User: The target is a TlpA family protein disulfide reductase from Taibaiella, possibly just one domain of it.

Target sequence: MSKESVAVFFINLMLNLKKFSEFRTFADIWQDFWTLFYSVNITDMKRILALATGLFLTVMAHAQTAELPETTIKDVNNGKKVAFNQTFEKGKVTVVSFWATWCVPCKKEIKNIREKLTDWKKEADFNYMTVSIDESRAEGLVRSYAKSQGWDFPYYIDANSDLKRSLNFQNVPFTIIVDKTGKVVFMHTGYEEGGEEEVFAKVKELSAK

Starting antibody Fv: VH: EVQLVESGGGLVQPGGSLRLSCAASEFISSDSGMSWVRQAPGKGLEWVSVIYYDGRTFYADSVKGRFTISRDNSKNTLYLQMNSLRAEDTGVYYCARDISFAILYWGQGTLVTVSS VL: DIQMTQSPSSLSASVGDRVTITCQASQDDIYFLNWYQQKPGKAPKLLIFDADVRLTGVPSRFSASGSGTDFTFTISSLQPEDIATYYCHQSDENSSTFGQGTRLEIK

Folding the sequences together gives this model.
């Protein structure tokens, strides 16, 4: 690979890593790739590779880990307020499903997860909980829904949207995985049939460590 | 608990106008709506209109063009302006709070009688 | 423009009987289906939302099921205090429709 080709590749990689979360077209990436490769000698290629690798690893680390917010939520079953970061059990992976009473795909996801929980817990030691983003006046509907579904896992409400803002998500369904140390290591928006299996595959990976 | 109190019902002649009010103990700023539902004497429930927090309004065909739903968030008050009233508009008018596309809270109702 | 056809319009049953009320939608895209009880002279009261979810405090003898166009409301063992008119209700963003109601009496 010529020095021009490597330089264009690594500069473009750096620029596209910065813009990965903001969506870029393939054409933009291809153009930047060529630009990077024209301007670097072989010694600079090694330095650029090291910087690009370091930047990539830093971006991946920030994208995949975040501290749990201290945001107050409410336990729907007993009415008590609790800090979100105090709802997890250290030493266990925790899956959190964010939902609402008006969210049809949320309800399908949670139902499919609940149907598999007994078997899944035989394969990995983890906790599951839900947090509703419904407004405070819907708390009774959230409670009624949870009871009608036989939820035997913890369920909370983020009635003032403080947790939604702290986790910076816009739409439900929204799923996070918290690792054994209490750090958010996975975030996913949306649900398609069978998508809960990919969440559990990640849980098994994290629980084995 | 949300409390809803309707007022402004009464006797009016056909072709007349009437403005209903509904005072709410709390108004909210999210995915819910406020509705009017009516019931003619001895008859079933009939949805009349809804207004959502973002200001969108929808009407039953039987009242479209004659009734206007509105609200004043600063006063926690819902309104129904009823124009060109007809005898078939006679009934009890309920103020309602829509949560998750169900009516969880109902007012006591206010009677509107349209007759000559 | 969705119509809800509720059956029967009225019904008389004895204490302890199983009572079944049906509601049929004119279209098969009903996502939010609710059931209300209205006692004489009172405002309606939500019993069941989202087709089959009973609110807390509603007795367990009340249940509902259904999907698509066909929905069923059941009182498993009729009690004297269940004398009321029952309504199904569909709702989406643009419209809301009640069934005609079922007046329930004790024989």
């Amino acid at each position: 690979m010529s020095k021009e080709s490597v330089a264009v590749f690594f500069i473009n990689l750096m620029l596209n890593l910065k813009k990965f979360s903001e969506f870029r077209t393939f054409a933009d990436i291809w153009q930047d790739f060529w630009t990077l490769f024209y301007s670097v000698n072989i010694t600079d290629m090694k330095r650029i590779l090291a910087l690009a690798t370091g930047l990539f690893l830093t971006v991946m680390a920030h994208a995949q880990t975040a501290e749990l917010p201290e945001t107050t939520i409410k336990d729907v079953n007993n009415g008590k307020k609790v800090a979100f970061n105090q709802t997890f059990e250290k030493g266990k992976v925790t899956v959190v499903s964010f939902w609402a009473t008006w969210c049809v795909p949320c309800k399908k996801e949670i139902k499919n997860i609940r149907e598999k929980l007994t078997d899944w817990k035989k394969e990995a030691d983890f906790n599951y909980m839900t947090v509703s983003i419904d407004e405070s006046r819907a708390e009774g509907l959230v409670r009624s829904y949870a009871k009608s579904q036989g939820w035997d896992f913890p369920y909370y409400i983020d009635a003032n949207s403080d947790l939604k803002r702290s986790l910076n998500f816009q739409n439900v369904p929204f799923t996070i995985i918290v690792d054994k140390t209490g750090k958010v290591v996975f975030m996913h928006t949306g649900y398609e049939e069978g998508g809960e299996e990919e969440v559990f595959a990640k849980v098994k990976e994290l629980s084995a460590k | 608990e949300v409390q809803l109190v309707e007022s402004g019902g009464g006797l009016v002649q056909p072709g007349g106008s009437l403005r209903l009010s509904c005072a709410a103990s709390e108004f909210i700023s999210s995915d819910s709506g406020m509705s009017w539902v009516r019931q003619a004497p001895g008859k079933g429930l009939e949805w009349v209109s809804v207004i959502y927090y973002d200001g969108r309004t929808f009407y039953a065909d039987s009242v479209k063009g004659r009734f206007t739903i509105s609200r004043d968030n600063s006063k926690n008050t819902l309104y129904l302006q009823m124009n060109s009233l007809r005898a078939e508009d006679t009934g009890v008018y309920y103020c309602a709070r829509d949560i998750s596309f169900a009516i969880l809270y109902w007012g006591q109702g206010t009677l509107v009688t349209v007759s000559s | 423009d969705i119509q809800m056809t509720q059956s029967p319009s009225s019904l008389s049953a004895s204490v302890g009987d199983r009572v079944t009320i049906t509601c049929q939608a004119s279209q098969d895209d009903i996502y939010f289906l609710n059931w209300y009880q209205q006692k004489p002279g009172k405002a309606p009261k939500l019993l069941i939302f989202d087709a089959d979810v009973r609110l807390t405090g509603v007795p367990s003898r009340f249940s509902a099921s259904g999907s698509g166009t066909d929905f069923t409301f059941t009182i498993s063992s009729l009690q004297p205090e269940d004398i009321a008119t029952y309504y199904c209700h569909q709702s989406d963003e643009n419209s809301s429709t009640f069934g005609q109601g079922t007046r329930l009496e004790i024989k």

Where does the antibody sit?

Reply: The site spans target loops around Thr101, Trp102 and Glu135, and helical residues including Lys107, Arg137, Leu141 and Ser144. Numbering is sequential along each chain rather than by an antibody scheme, and residues without a VH or VL label belong to the target. Every structure and binding effect here comes from a prediction, not a measurement.

User: What happens to the starting design with VH D31Q/Y105R plus VL L55F?

Reply: Computed binding goes down sharply. Originally VH Asp31 rests against Trp102, VH Tyr105 grazes Arg137 and VL Leu55 meets Leu141. The mutant cannot be placed reliably, so its contacts are unknown, though an arginine near Arg137 could be repelled. The starting sequence remains the working design.

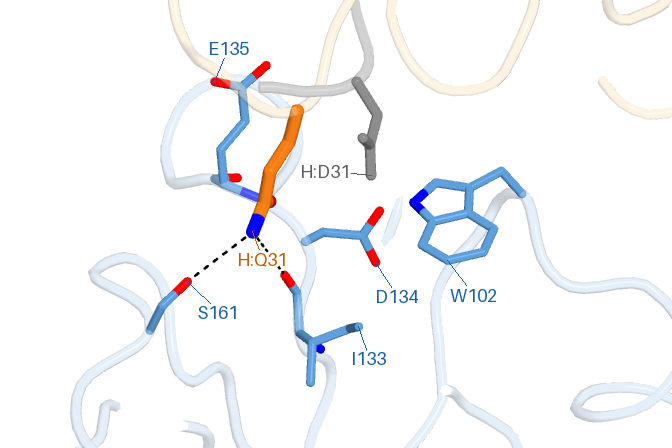
VH D31Q near target Trp102 and Glu135, with the old side chain gray, the new one orange and target residues blue. Throughout, dashed lines are the polar contacts of just the one model drawn; the discussion ignores those that don't recur across predictions.

User: And VH I99R/S100Y with VL F32V?

Reply: The predicted effect is strongly negative. In CDR-H3, VH Ile99 lies against Arg137, Ala138 and Leu141, while VH Ser100 hydrogen-bonds to Thr101; VL Phe32 contacts Trp102. No dependable pose emerges. Added charge, added bulk or the lost aromatic ring could each be responsible.

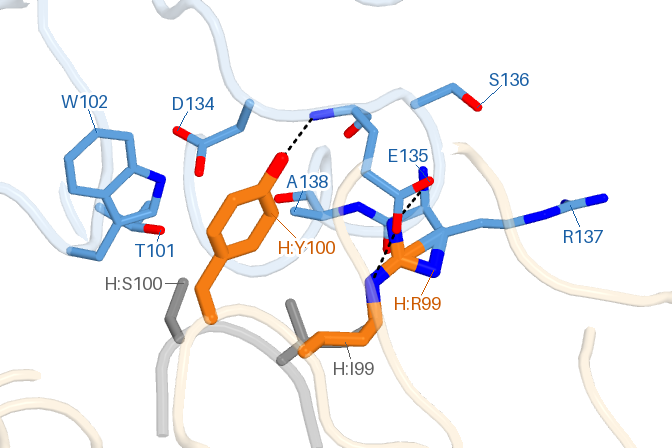
VH I99R/S100Y beside target Thr101, Trp102, Arg137 and Ala138.

User: What about VH S30E/D31G in CDR-H1?

Reply: This mutant comes out ahead in the prediction and becomes the working design. VH Ser30 only brushed Glu135, whereas the longer, acidic glutamate forms a salt bridge with Lys164. VH Gly31 gives up most of the contact with Trp102. The charge pair may help, as may a more flexible loop, but their effects cannot be separated.

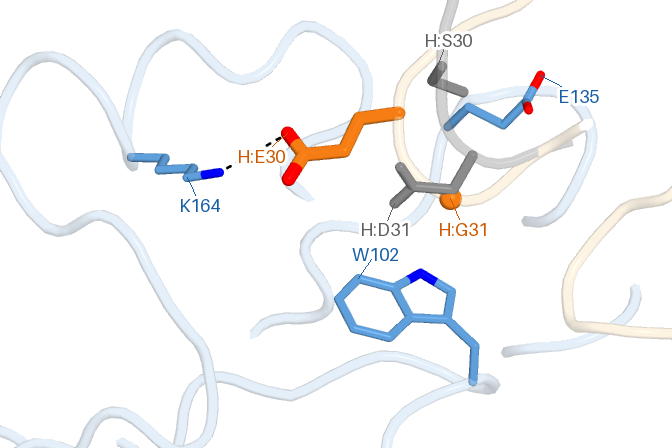
VH S30E/D31G with target Trp102, Glu135 and Lys164.

User: How does VH F101N with VL F49Y compare?

Reply: It scores far below the working design. VL Tyr49, in the framework, keeps the contact with Leu141 and adds a hydrogen bond to its backbone. However, VH Asn101 hardly reaches Trp102, where the phenylalanine packed, and VH Glu26 ends up near the similarly charged Glu135. Lost aromatic packing is a plausible cause.

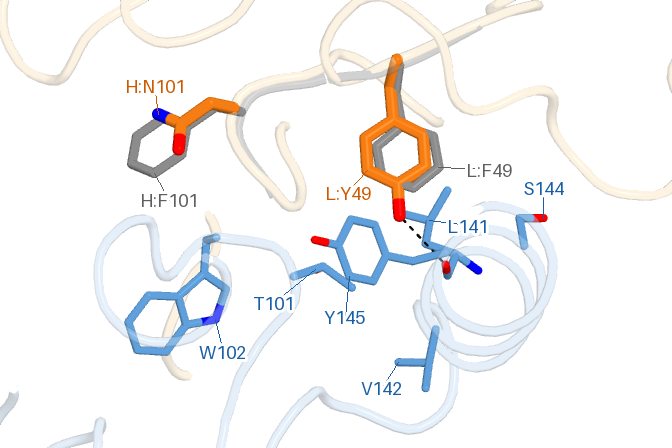
VH F101N and VL F49Y with target Trp102 and Leu141.

User: What does VH R97H with VL F49W/V53Y do?

Reply: It is predicted to impair binding severely. VH Arg97 had a salt bridge with Glu135, VL Phe49 covered Leu141, and VL Val53 fitted against Ser144, Tyr145 and Ser148. The mutant's placement is uncertain. Histidine is mostly uncharged, and the larger rings may crowd the helix.

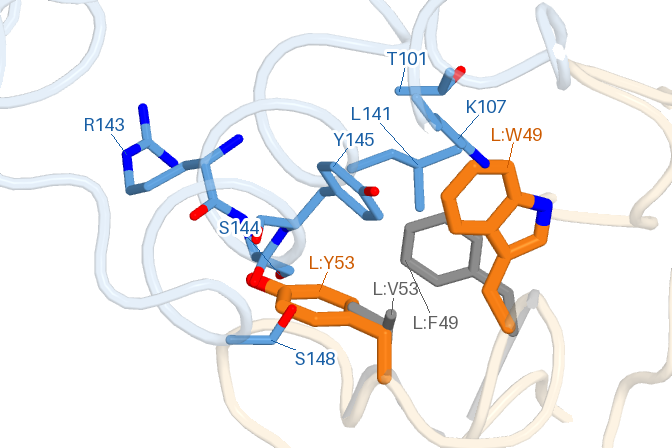
VL F49W/V53Y, overlaid on the earlier design's pose, near target Leu141, Ser144, Tyr145 and Ser148.

User: And VH I28T/S29R with VL L33I?

Reply: Computed binding goes up, and these mutations join the working design. VH Arg29 retains the serine's contact with Glu135 and reaches further, hydrogen-bonding to Ser161 and the backbones of Ile133 and Ala159. A long hydrogen-bond donor seems suited to that loop, but shares the credit with the other mutations, which make no lasting target contact.

Elsewhere, VH Ser100 gains a hydrogen bond to the Trp102 backbone, and VH Glu26 and VH Tyr105 gain backbone-mediated bonds with Arg137. The salt bridges from VH Glu26 to Arg137 and VH Arg97 to Glu135 disappear.

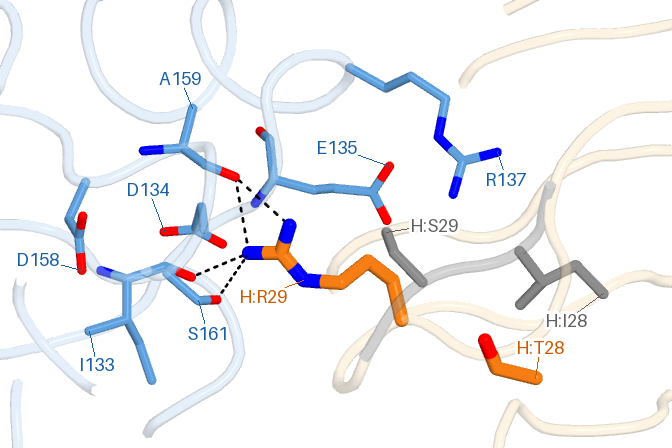
VH I28T/S29R near target Ile133, Glu135, Ala159 and Ser161.

User: What is the effect of VH S32I/S100H?

Reply: The mutant falls far behind in the prediction. VH Ser32 lightly touched Glu135 and Arg137, while VH Ser100 hydrogen-bonded to Thr101 and the Trp102 backbone. With no trustworthy pose, crowding by the larger side chains is only a guess.

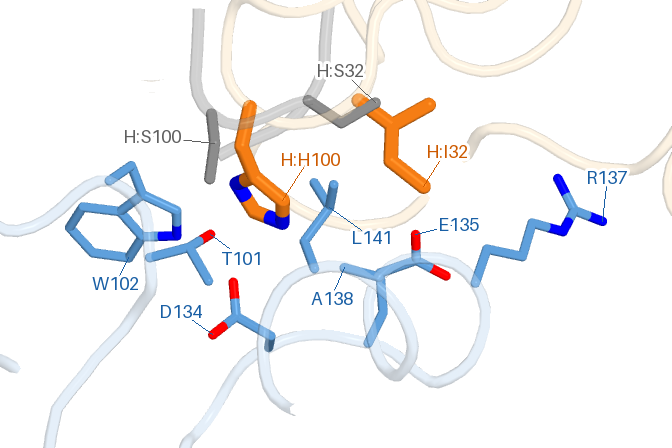
VH S32I/S100H near target Thr101, Trp102, Glu135 and Arg137.

User: And VH R29I/S100G?

Reply: The predicted effect is large and negative. Neither new side chain can supply the hydrogen bonds that VH Arg29 made around Ser161 or VH Ser100 made at Thr101. The pose is unresolved, and either mutation could be responsible.

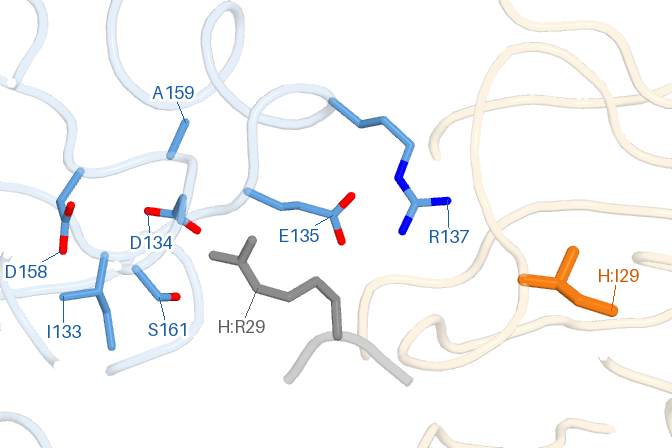
VH R29I, superposed on the earlier design's pose, near target Ile133, Ala159 and Ser161.

User: How does VH S100L/F101I fare?

Reply: Computed binding drops steeply. VH Leu100 touches Trp102 but lacks the serine's hydrogen bonds, while VH Ile101 now contacts Thr101 and Trp102. VH Arg97 regains its salt bridge with Glu135 and VH Arg29 bonds to the Asp158 backbone, but VH Glu26, VH Arg97 and VH Ile99 lose contacts with Arg137. Nonpolar packing apparently cannot replace the original arrangement.

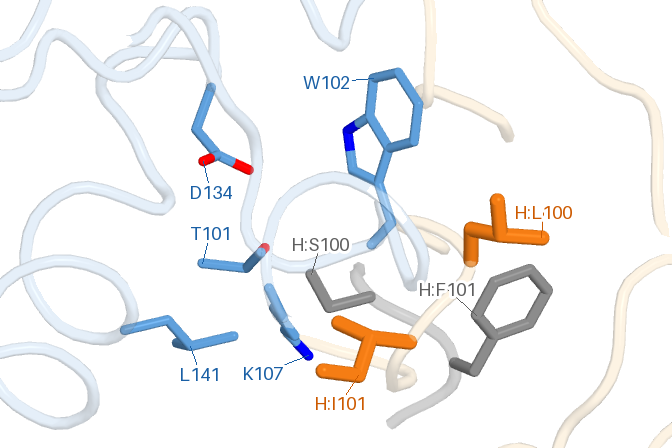
VH S100L/F101I beside target Thr101 and Trp102.

User: What about VH G31N with VL Y31E/T56R?

Reply: It scores well below the working design, by a wide margin. VH Gly31 skimmed Trp102, VL Tyr31 lay against Val104, and VL Thr56 hydrogen-bonded to Ser144. No reliable pose is found, but glutamate is probably a poor partner for valine, and arginine may not reproduce the short threonine's bonds.

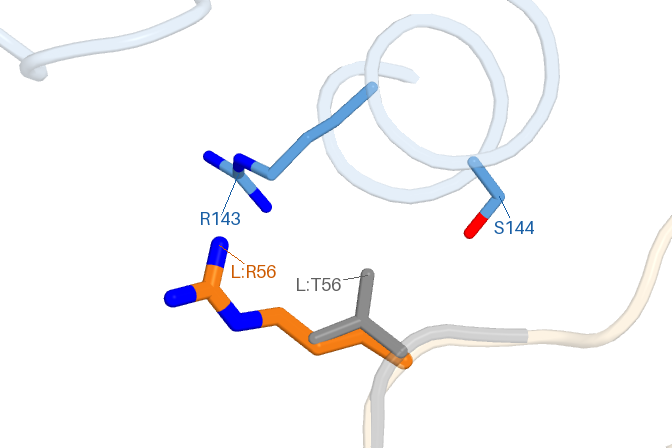
VL T56R near target Arg143 and Ser144.

User: And VH S32A/S100P with VL R54K/T56P?

Reply: These mutations are predicted to impair binding greatly. VH Ser32 and VL Arg54 made only glancing contacts, but VH Ser100 and VL Thr56 hydrogen-bonded to Thr101 and Ser144, respectively. The new pose is uncertain. Proline lacks both a hydroxyl and a backbone NH, which may matter at either position.

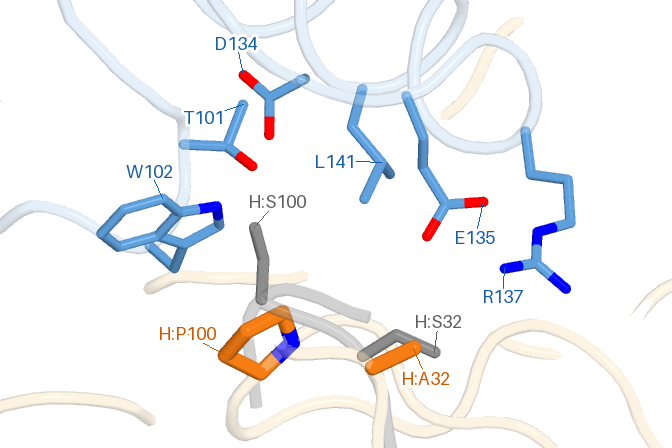
VH S32A/S100P, placed on the earlier design's pose, near target Thr101, Trp102 and Glu135.

User: What does VH G31I/R97Y give?

Reply: It comes out behind in the prediction. VH Ile31 packs more fully against Trp102. VH Tyr97 keeps the contact with Arg137, removes a positive charge beside it and hydrogen-bonds to Glu135. VH Glu26 trades its backbone bond with Arg137 for a salt bridge. Yet VH Glu30 leaves Trp102 and bonds to Ser161, and VH Ser100 loses its bond to the Trp102 backbone. Those shifts may outweigh the gains.

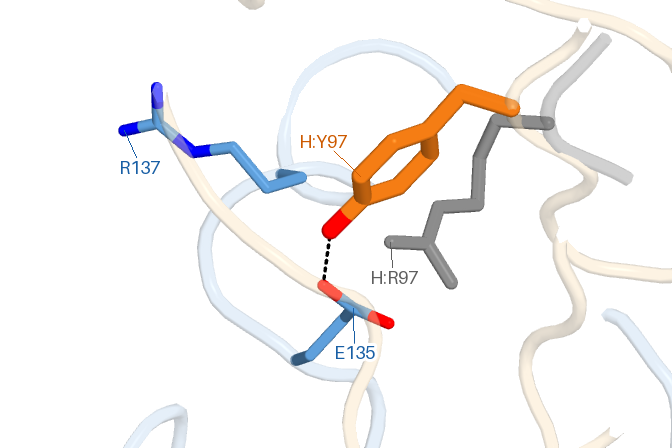
VH R97Y with target Glu135 and Arg137.

User: How about VH S32Y/F101H/L104R with VL R54K?

Reply: Computed binding goes down heavily. VH Leu104 had packed against Leu141, and the other replaced residues touched the target only lightly. The mutant has no convincing pose, but placing a charge against that nonpolar leucine is one possible cause.

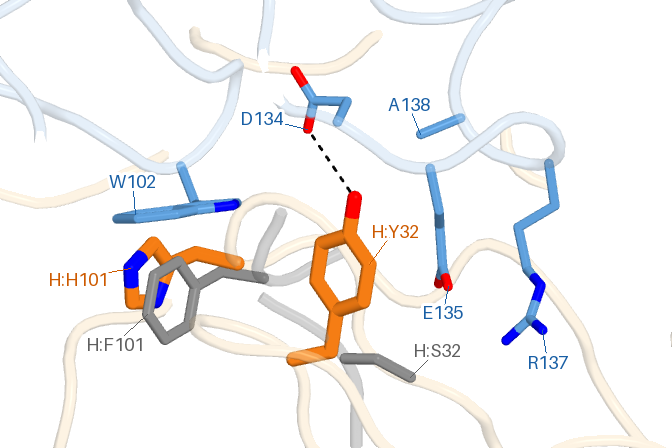
VH S32Y/F101H near target Trp102, Glu135 and Arg137.

User: And VH G31F/R97Y/Y105G?

Reply: The predicted effect is negative. VH Phe31 gains packing against Trp102 and VH Tyr97 hydrogen-bonds to Arg137, but VH Gly105 loses the tyrosine's bond to the Arg137 backbone. Again VH Glu30 and VH Ser100 lose interactions with Trp102. Both mutants combining bulk at VH position 31 with VH R97Y show that pattern, so either change may drive it.

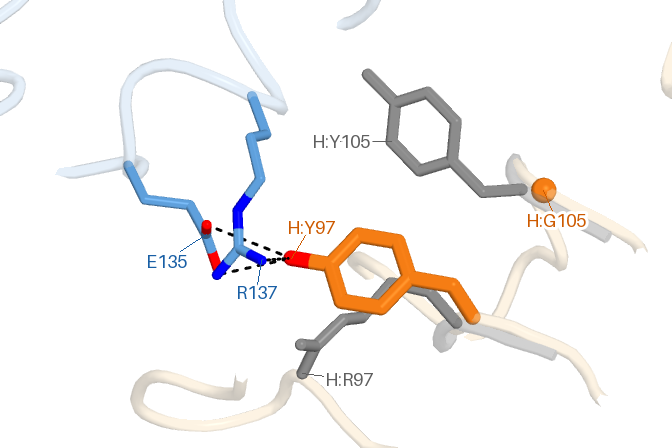
VH R97Y/Y105G with target Glu135 and Arg137.

User: What happens with VH F58A/I99L and VL A51T/S91A?

Reply: The mutant is predicted to improve binding and becomes the working design. VH Leu99 still contacts Arg137 and Ala138 but meets Glu135 instead of Leu141. The other mutated positions have no persistent target contact, and VH Ser100 loses its bond to the Trp102 backbone. The contacts do not clearly explain the gain.

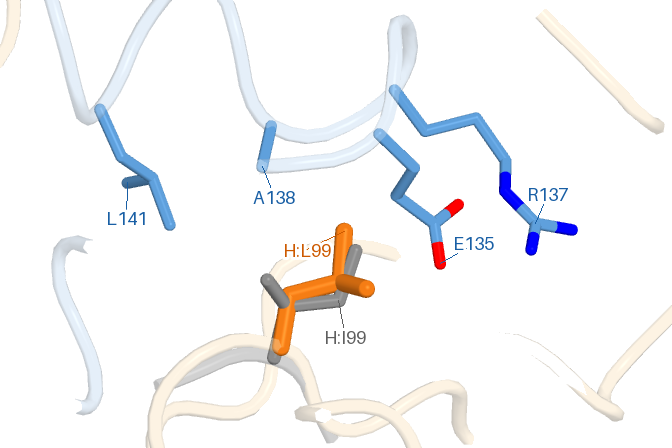
VH I99L among target Glu135, Arg137, Ala138 and Leu141.

User: And VH E26N/F27G/F101R/L104M?

Reply: It trails far behind in the prediction. VH Glu26 had a backbone hydrogen bond with Arg137, which VH Phe27 grazed, while VH Phe101 covered Trp102 and VH Leu104 met Leu141. No pose is dependable. Losing the aromatic rings might disturb both packing and loop shape.

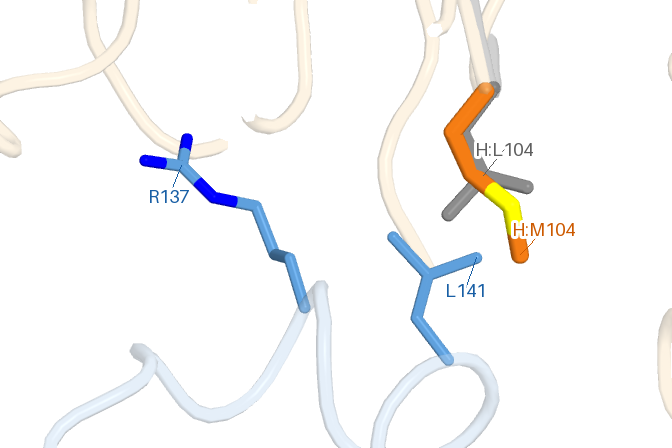
VH L104M, mapped onto the earlier design's pose, near target Arg137 and Leu141.

User: What about VH R29G/L99I?

Reply: Computed binding is about level, so the working design stays. VH Gly29 loses the arginine's hydrogen bonds, and VH Ile99 returns from Glu135 to Leu141. New hydrogen bonds, from VH Thr28 to Arg137, VH Glu30 to Trp102 and VH Ser32 to Glu135, may compensate. VH Arg29 therefore looks dispensable in this setting.

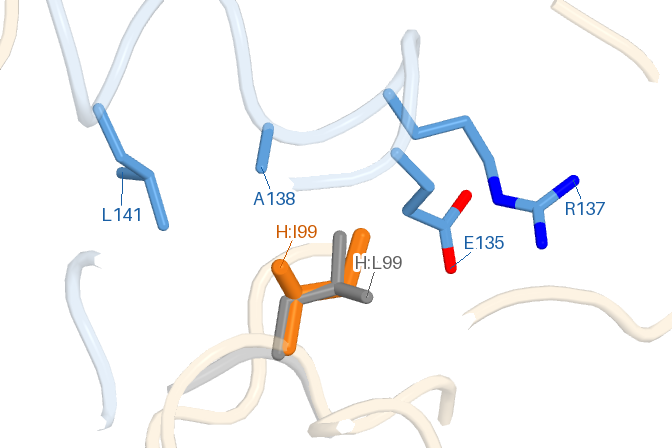
VH L99I among target Glu135, Arg137, Ala138 and Leu141.

User: Which design is best overall?

Reply: The one carrying VH I28T/S29R/S30E/D31G/F58A/I99L and VL L33I/A51T/S91A. Its predicted binding is far above the start, with a confidently modelled interface.

Final sequence: VH: EVQLVESGGGLVQPGGSLRLSCAASEFTREGSGMSWVRQAPGKGLEWVSVIYYDGRTAYADSVKGRFTISRDNSKNTLYLQMNSLRAEDTGVYYCARDLSFAILYWGQGTLVTVSS VL: DIQMTQSPSSLSASVGDRVTITCQASQDDIYFINWYQQKPGKAPKLLIFDTDVRLTGVPSRFSASGSGTDFTFTISSLQPEDIATYYCHQADENSSTFGQGTRLEIK

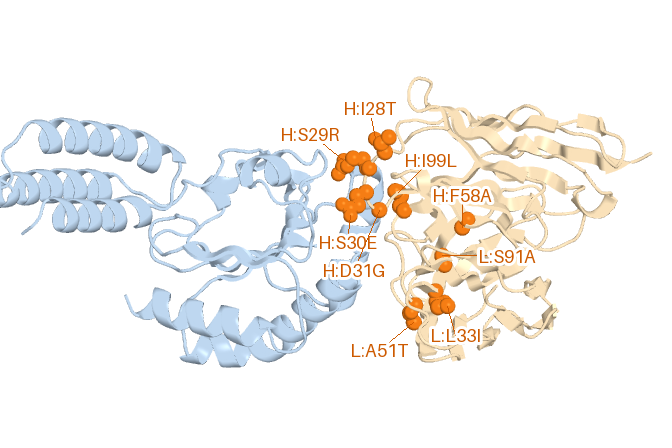
The whole final complex, with the target pale blue, the binder pale orange and side chains differing from the start as orange spheres.

User: So what does this target want from a binder?

Reply: Every mutant combines mutations, so preferences at single positions are inferences. The predictions favor aromatic cover for Trp102 and Val104, from VH Phe101, VL Tyr31 and VL Phe32. Along the helix they favor nonpolar side chains: leucine or isoleucine at VH position 99, VH Leu104 and VL Phe49 against Leu141, and VL Val53 by Tyr145.

Small hydroxyl residues suit the polar spots, with VH Ser100 at Thr101 and VL Thr56 at Ser144. VL Asp50 pairs with Lys107, and VH Glu26, VH Arg97 and VH Tyr105 surround Arg137. In CDR-H1, the predictions favor VH Glu30 with VH Gly31, although the Lys164 salt bridge does not persist, and VH Arg29 offers useful but apparently replaceable hydrogen bonds.

They argue against replacing VH Ser100 or VH Phe101, since every such mutant falls far behind. They also discourage bulk at VH positions 31 and 32, swapping out VH Arg97, and putting charges against Leu141 or Val104.